Q: A tryptophan sits in a loop near the end of the target, a DUF7508 domain-containing protein from an unclassified Halobaculum. How do changes to a nanobody facing it fare?
The target sequence is MPIQKRWTKATVENVESRVPEGKGVYELKSFGELVFVGYSRFLRRDLAEVVGRQTPNYFRFQRVEYPEEARRVAARHFDRFVETNGSRPRWNTERP
The starting nanobody, numbered sequentially along its chain, is QVQLQQSGGGLVQAGGSLRLSCAASGRTSSIYATGWFRQAPGKEREFVGGIARIFEPATYADSVRGRFTISRDDAKATVYLQMNSLKPEDTAVYYCATGKSLFPLDRPELYDIWGQGTQVTVSS

The two are predicted to dock like this:
Amino acid sequence: MPIQKRWTKATVENVESRVPEGKGVYELKSFGELVFVGYSRFLRRDLAEVVGRQTPNYFRFQRVEYPEEARRVAARHFDRFVETNGSRPRWNTERP
Amino acid sequence: QVQLQQSGGGLVQAGGSLRLSCAASGRTSSIYATGWFRQAPGKEREFVGGIARIFEPATYADSVRGRFTISRDDAKATVYLQMNSLKPEDTAVYYCATGKSLFPLDRPELYDIWGQGTQVTVSS
Repeated sequence: MPIQKRWTKATVENVESRVPEGKGVYELKSFGELVFVGYSRFLRRDLAEVVGRQTPNYFRFQRVEYPEEARRVAARHFDRFVETNGSRPRWNTERP
Repeated sequence: QVQLQQSGGGLVQAGGSLRLSCAASGRTSSIYATGWFRQAPGKEREFVGGIARIFEPATYADSVRGRFTISRDDAKATVYLQMNSLKPEDTAVYYCATGKSLFPLDRPELYDIWGQGTQVTVSS
């Protein structure tokens, strides 16, 4: 399933109000650029920490049922970014 | 502040194993990432692997993937580097480091507290 197209402003309030706890894929955007693609078993908890610590401008997410699906979707989005841009998203250390 | 005490290391034959430890003390609640780096004589320091505080798998450089494993014991504020199937090219001084950024893990400039270094020597 595709990730949501709409970006949400990265605030702790928005994470707590809009992100359900659970498994999924998330993306981070700063200064008009996608900077990170990842997956988590604990979306709300992890996004709250990321927003508070790393301070991206925007985030978006997609719930999934299974962890393996989350990893595959994140990896596909990562690969598309690398294909288009010639380098990894600048906050990713390695492929998801 | 945070202080890092490294332990482990030494001389081992090729194919052998070692475990390095990186014990943090002080305000350990401010640690968001731990990275391992190594430096061989005459070479630039290189990333070995790292782990963030959030639930994410540890990350490894390609040269050690499948042979090295990072784990942590939050109760002891200690991060471990288990090194298996060691090769002579793994010979280096190994450093652990901590930082406040969760991402990326492979950039030494994002780490502000460094351990003292531990020599690992792998004989052929």

A: Every structure and binding outcome here is computed, not measured. Each variant is compared with the working design, the best one so far.

Q: What does Arg53→Phe do in the binder's CDR2?

A: The arginine forms a salt bridge with target Glu49. Replacing it is predicted to be neutral, so the working design stays. Phenylalanine finds no lasting contact, while nearby binder residues trade partners. The bridge seems dispensable, or those shifts compensate.

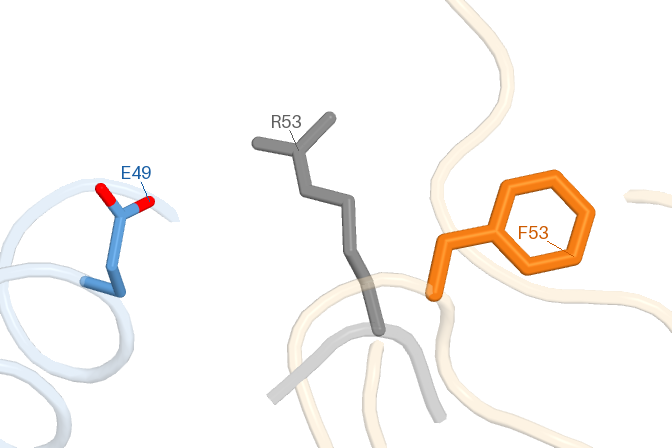
Arg53→Phe beside target Glu49, with the old side chain gray, the new one orange and target residues blue. Throughout, dashed lines are the polar contacts of just the one model drawn; only those that persist from model to model count as bonds in the text.

Q: What about Phe55→Lys with Glu56→Lys, also in CDR2?

A: Phe55 rests on target Arg41, and Glu56 hydrogen-bonds to target Tyr26. The pair is predicted to diminish binding sharply, and no reliable pose emerges. Added positive charge near the target's arginines may be responsible, but neither change is isolated.

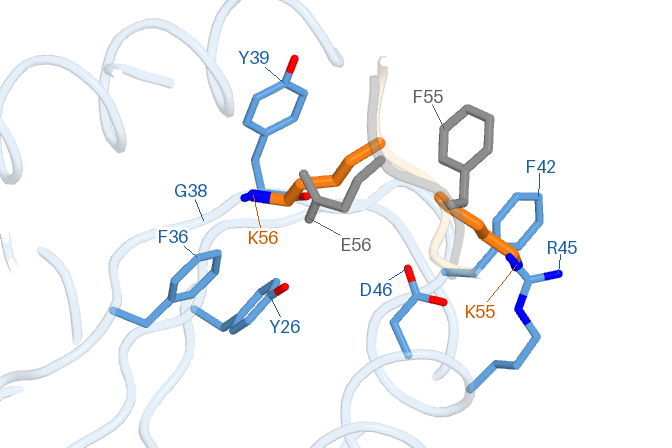
Phe55→Lys and Glu56→Lys, overlaid on the earlier pose, near target Tyr26, Tyr39, Phe42 and Arg45.

Q: And Arg53→Tyr with Pro104→Ile?

A: Binder Arg53 pairs with target Glu49, while Pro104, in CDR3, lies against target Trp91. This variant is predicted to be strongly deleterious, and its placement is uncertain. Since position 53 tolerates phenylalanine, suspicion falls on losing proline's rigid ring, though tyrosine could contribute.

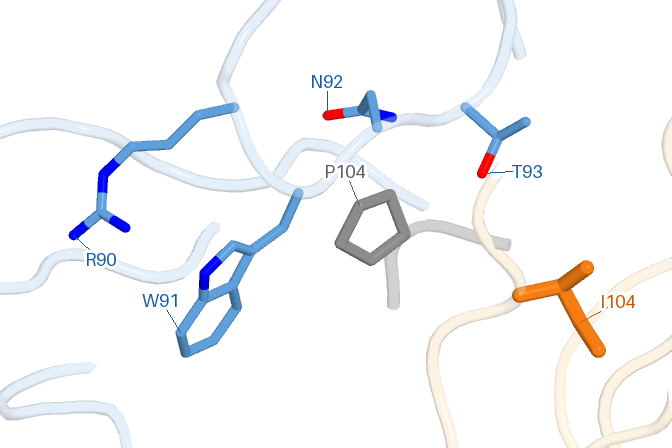
Pro104→Ile, overlaid on the earlier pose, beside target Arg90, Trp91, Asn92 and Thr93.

Q: How does Phe103→Arg fare in CDR3?

A: Phe103 nestles among target Phe36, Val50, Gln54 and Trp91, with a backbone hydrogen bond to Gln54. Arginine is predicted to diminish binding greatly and yields no dependable pose. A charge is probably costly in this largely hydrophobic pocket.

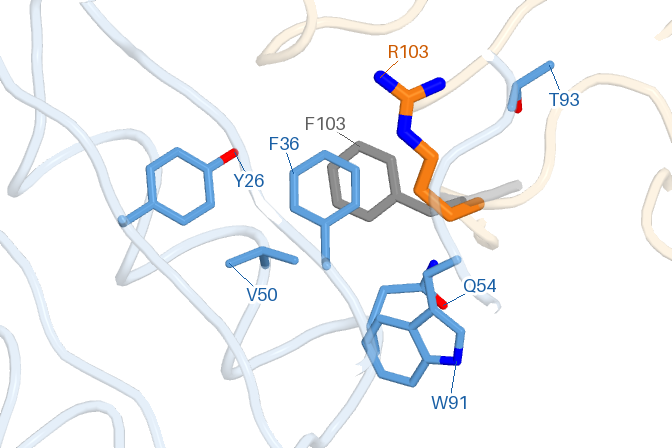
Phe103→Arg among target Phe36, Val50, Gln54 and Trp91.

Q: What happens with Phe103→Leu?

A: It removes the ring that touches target Phe36 and Trp91. The change is predicted to be deleterious, with the pose left in doubt. Leucine is hydrophobic but smaller, and may lack the flat face these aromatic neighbors suit.

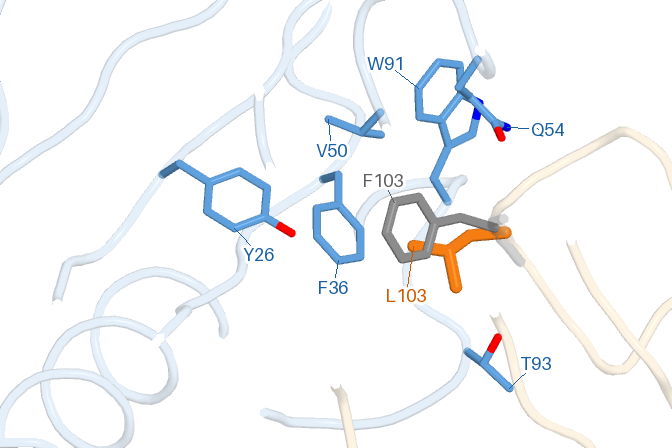
Phe103→Leu with target Phe36, Val50, Gln54 and Trp91.

Q: What about the adjacent Leu102→Val?

A: Leu102 lies along a target helix, touching Glu49, Val50 and Arg53, and its backbone hydrogen-bonds to Gln54. Valine is predicted to be highly deleterious, and the complex cannot be modeled with confidence. Shorter and branched close to the backbone, it may fit the helix poorly.

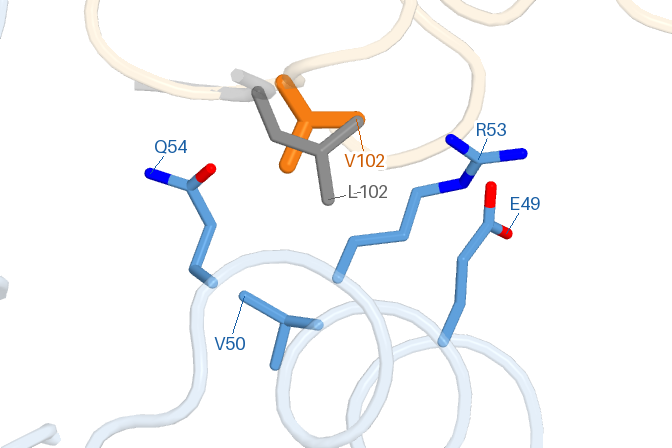
Leu102→Val beside target Glu49, Val50, Arg53 and Gln54.

Q: And Phe103→Met?

A: Here a flexible chain replaces the ring between target Phe36, Val50 and Trp91. Methionine is predicted to diminish binding severely, with no trustworthy pose. Taken with leucine, this suggests that hydrophobicity alone does not satisfy the pocket.

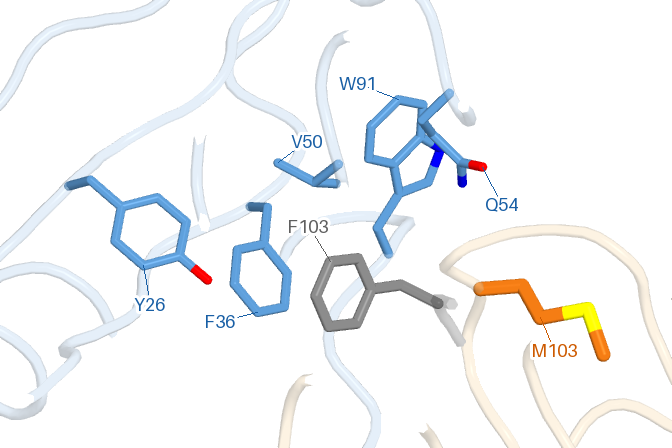
Phe103→Met among target Tyr26, Phe36, Val50, Gln54 and Trp91.

Q: What comes of Ser101→Thr with Leu102→Trp?

A: In CDR3, Ser101 only grazes target Gln54, while Leu102 covers target Glu49, Val50 and Arg53. Together the changes are predicted to be very deleterious, leaving the pose unresolved. Tryptophan may be too bulky against the helix, although threonine's part is unknown.

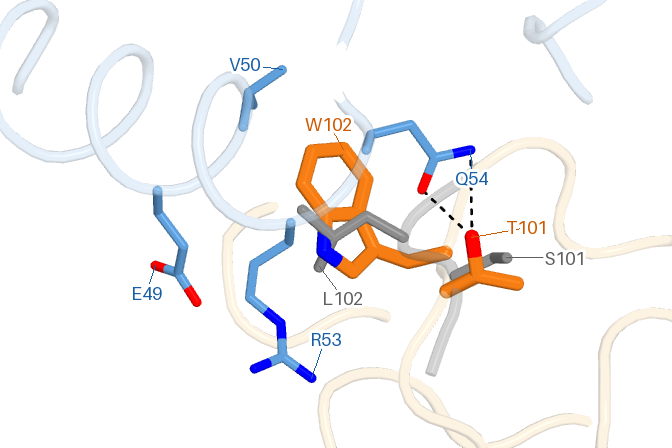
Leu102→Trp and Ser101→Thr near target Glu49, Val50, Arg53 and Gln54.

Q: What does Thr59→Ser do in CDR2?

A: Thr59 touches Thr93 and Glu94 in the target's loop and hydrogen-bonds to Glu94. Serine is predicted to boost binding, and this variant becomes the working design. It keeps the hydroxyl and the same contacts, which therefore do not explain the gain. Shedding a methyl group may ease the fit.

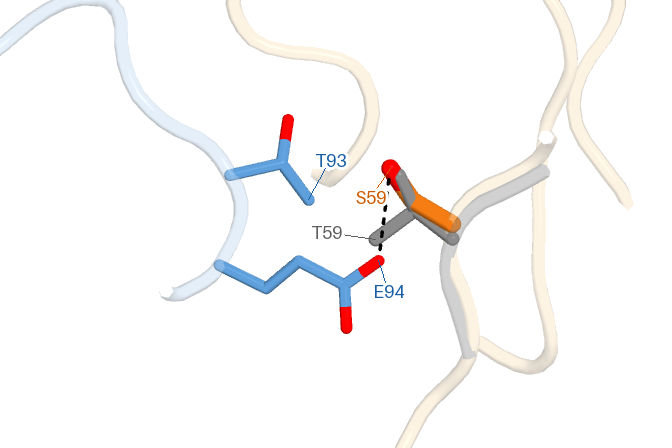
Thr59→Ser beside target Thr93 and Glu94.

Q: How about Leu105→His in CDR3?

A: Leu105 leans on target Thr93 and makes a backbone hydrogen bond to it. Histidine is predicted to diminish binding substantially, and no convincing pose remains. Its polar ring may not reproduce the packing that holds this backbone in place.

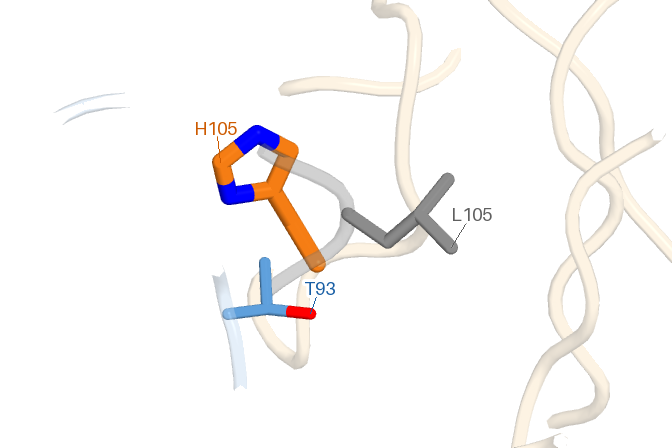
Leu105→His beside target Thr93.

Q: And Ser59→Tyr?

A: The serine contacts target Thr93 and Glu94, hydrogen-bonding to the latter. This change is predicted to be deleterious. Tyrosine still touches both, and binder Phe103 gains contact with target Leu28, but the hydrogen bond disappears. The tyrosine hydroxyl probably extends too far.

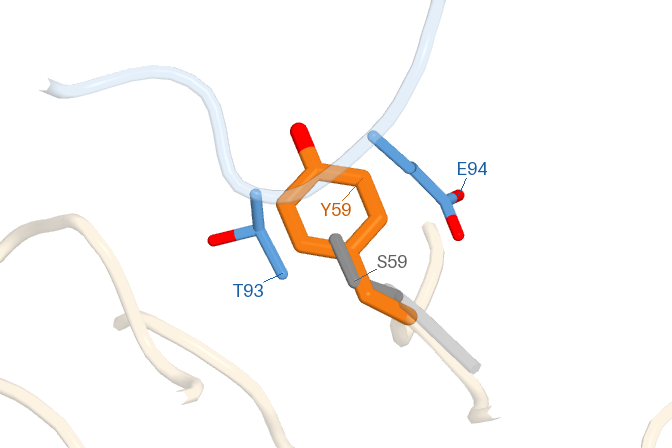
Ser59→Tyr beside target Thr93 and Glu94.

Q: What about Phe55→Lys with Pro104→Thr?

A: Phe55 has no persistent contact in the working design, and Pro104 rests on target Trp91. The combination is predicted to diminish binding. Lysine finds no steady partner, while threonine hydrogen-bonds to Trp91's backbone. Binder Phe103's backbone bond moves from target Gln54 to Thr93, and the binder's Arg53 nears the target's Arg53, a like charge. CDR3 may sit differently without proline, but either change could matter.

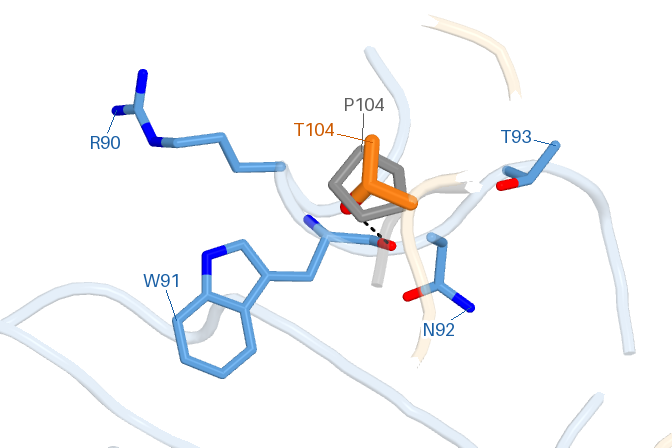
Pro104→Thr beside target Arg90, Trp91, Asn92 and Thr93.

Q: What does Tyr32→Phe do in CDR1?

A: Tyr32 lies against target Arg53. Removing its hydroxyl is predicted to be deleterious. The ring keeps that contact, but binder Leu102 loses target Glu49, and the Arg53 side chains of both proteins draw close. The hydroxyl may help organize this charged edge.

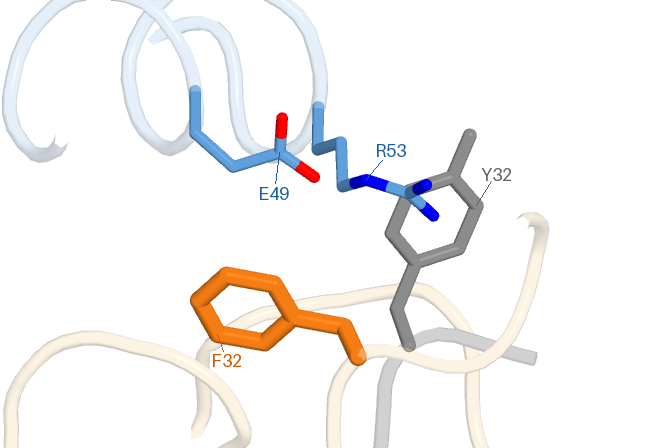
Tyr32→Phe near target Glu49 and Arg53.

Q: And Asp106→Ser in CDR3?

A: Asp106 touches target Thr93. Serine is predicted to be markedly deleterious, with no reliable placement. That contact alone hardly explains the loss. The negative charge may support CDR3's shape or complement the arginines of the target's loop.

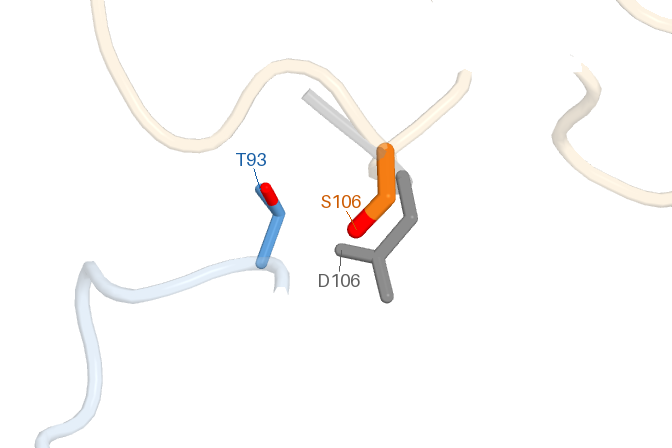
Asp106→Ser beside target Thr93.

Q: How does Arg53→Asn with Leu105→Ile fare?

A: Binder Arg53 starts out paired with target Glu49, and Leu105 holds target Thr93 through packing and a backbone bond. The pair is predicted to diminish binding steeply, and the pose becomes uncertain. Isoleucine's branching may disturb that bond, though asparagine could share the blame.

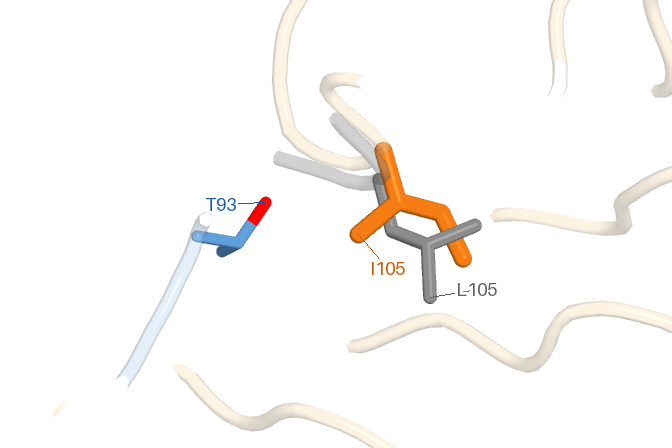
Leu105→Ile beside target Thr93.

Q: What about Ser101→Phe?

A: Ser101 just brushes target Gln54. Phenylalanine is predicted to be beneficial and joins Ser59 in the working design. It too only brushes Gln54. Binder Phe103 now reaches target Leu28, but that also happens in less favorable variants, so the contacts leave the gain unexplained. The ring might steady CDR3.

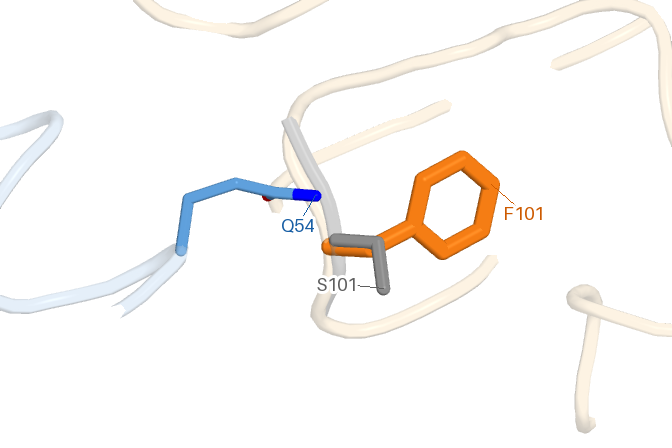
Ser101→Phe beside target Gln54.

Q: And Ser59→Asp with Leu105→Tyr?

A: Ser59 hydrogen-bonds to target Glu94, and Leu105 sits on target Thr93. These changes are predicted to be strongly deleterious, without a dependable pose. Aspartate could repel Glu94 and tyrosine could crowd Thr93, but their effects cannot be separated.

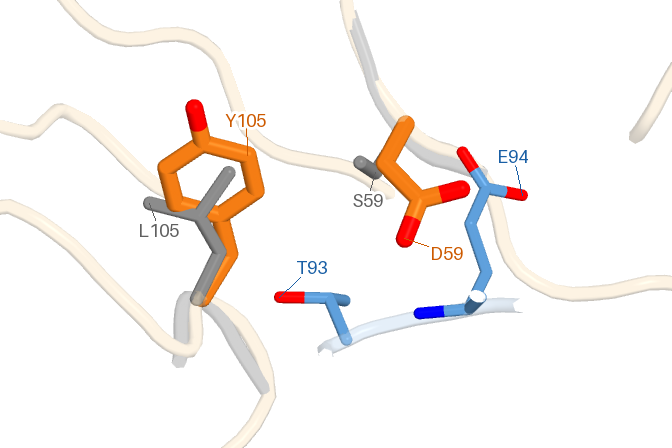
Ser59→Asp and Leu105→Tyr, overlaid on the earlier pose, beside target Thr93 and Glu94.

Q: What happens with Ile54→Thr and Leu102→Ser?

A: Ile54, in CDR2, touches target Glu49. Leu102 touches target Val50 and Arg53, with its backbone bonded to Gln54. This variant is predicted to diminish binding greatly. Serine retains the backbone bond, but both positions lose their packing, suggesting that the helix needs nonpolar cover as well.

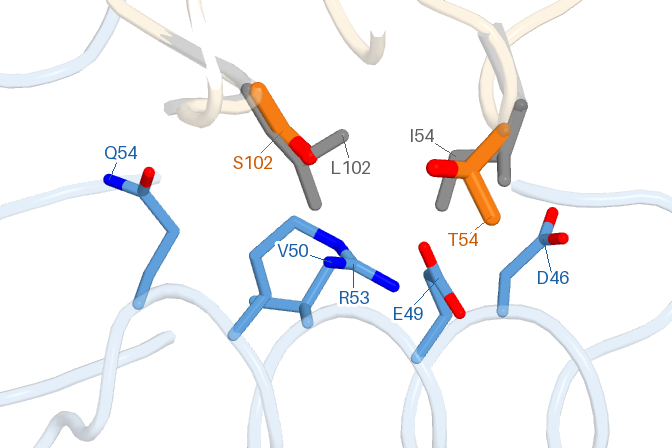
Leu102→Ser and Ile54→Thr near target Glu49, Val50, Arg53 and Gln54.

Q: What about Phe55→Asn with Phe103→Trp?

A: Phe55 lacks a steady partner. Phe103 sits among target Leu28, Phe36, Val50, Gln54 and Trp91, its backbone bonded to Gln54. The pair is predicted to boost binding and is carried forward. Tryptophan keeps all those contacts except Leu28, while asparagine skims target Phe42, Arg45, Asp46 and Glu49. Binder Arg53 gains a backbone hydrogen bond with target Arg53 as binder Tyr32 loses its hydrogen bond there, and Ile54 leaves target Glu49. A broader ring may fill the pocket better, and asparagine may suit its polar surroundings, but neither earns the credit alone.

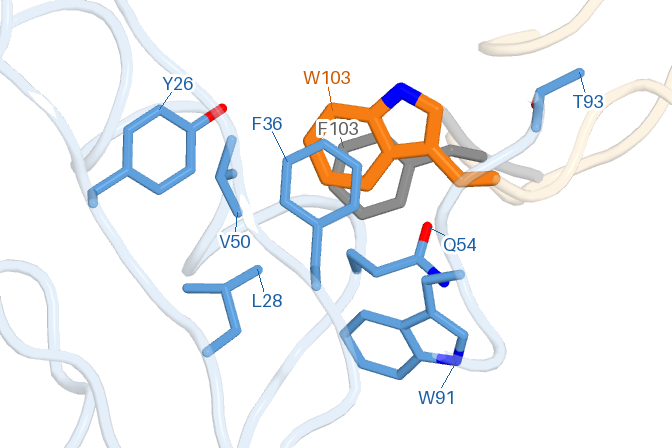
Phe103→Trp among target Leu28, Phe36, Val50, Gln54 and Trp91.

Q: Which design is best overall?

A: That one, combining Phe55→Asn, Thr59→Ser, Ser101→Phe and Phe103→Trp. It is predicted to bind far better than the start, with a confidently modeled interface.
Its sequence is QVQLQQSGGGLVQAGGSLRLSCAASGRTSSIYATGWFRQAPGKEREFVGGIARINEPASYADSVRGRFTISRDDAKATVYLQMNSLKPEDTAVYYCATGKFLWPLDRPELYDIWGQGTQVTVSS

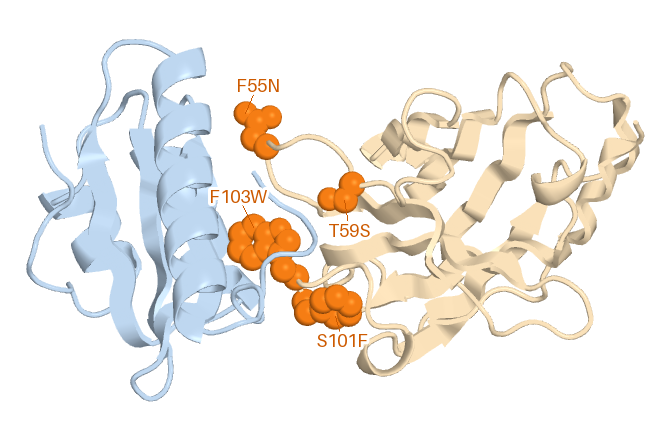
The final complex, with the target pale blue, the binder pale orange and side chains that differ from the start as orange spheres.

Q: What does this target want from a binder?

A: The predictions favor an interface centered on CDR3, with an aromatic ring at binder position 103 between target Phe36, Val50 and Trp91. Around it they favor Leu102 against the helix, Pro104 on Trp91 and Leu105 on Thr93, with backbone hydrogen bonds to target Gln54 and Thr93. They also favor Asp106, which forms a salt bridge with target Arg88 in the final model, and phenylalanine at 101 despite its scant contact.

Outside CDR3, they favor a small hydroxyl side chain at 59 for target Glu94 and tyrosine at 32 against target Arg53. The binder's framework residues Phe47 and Arg65 meet target Thr93 and Glu94, respectively, though neither is varied.

They disfavor charged or aliphatic side chains at 103, valine at 102, histidine at 105, serine at 106, tyrosine at 59 and phenylalanine at 32. Replacing Pro104 or putting lysines in CDR2 also looks unfavorable, though that evidence comes only from paired changes.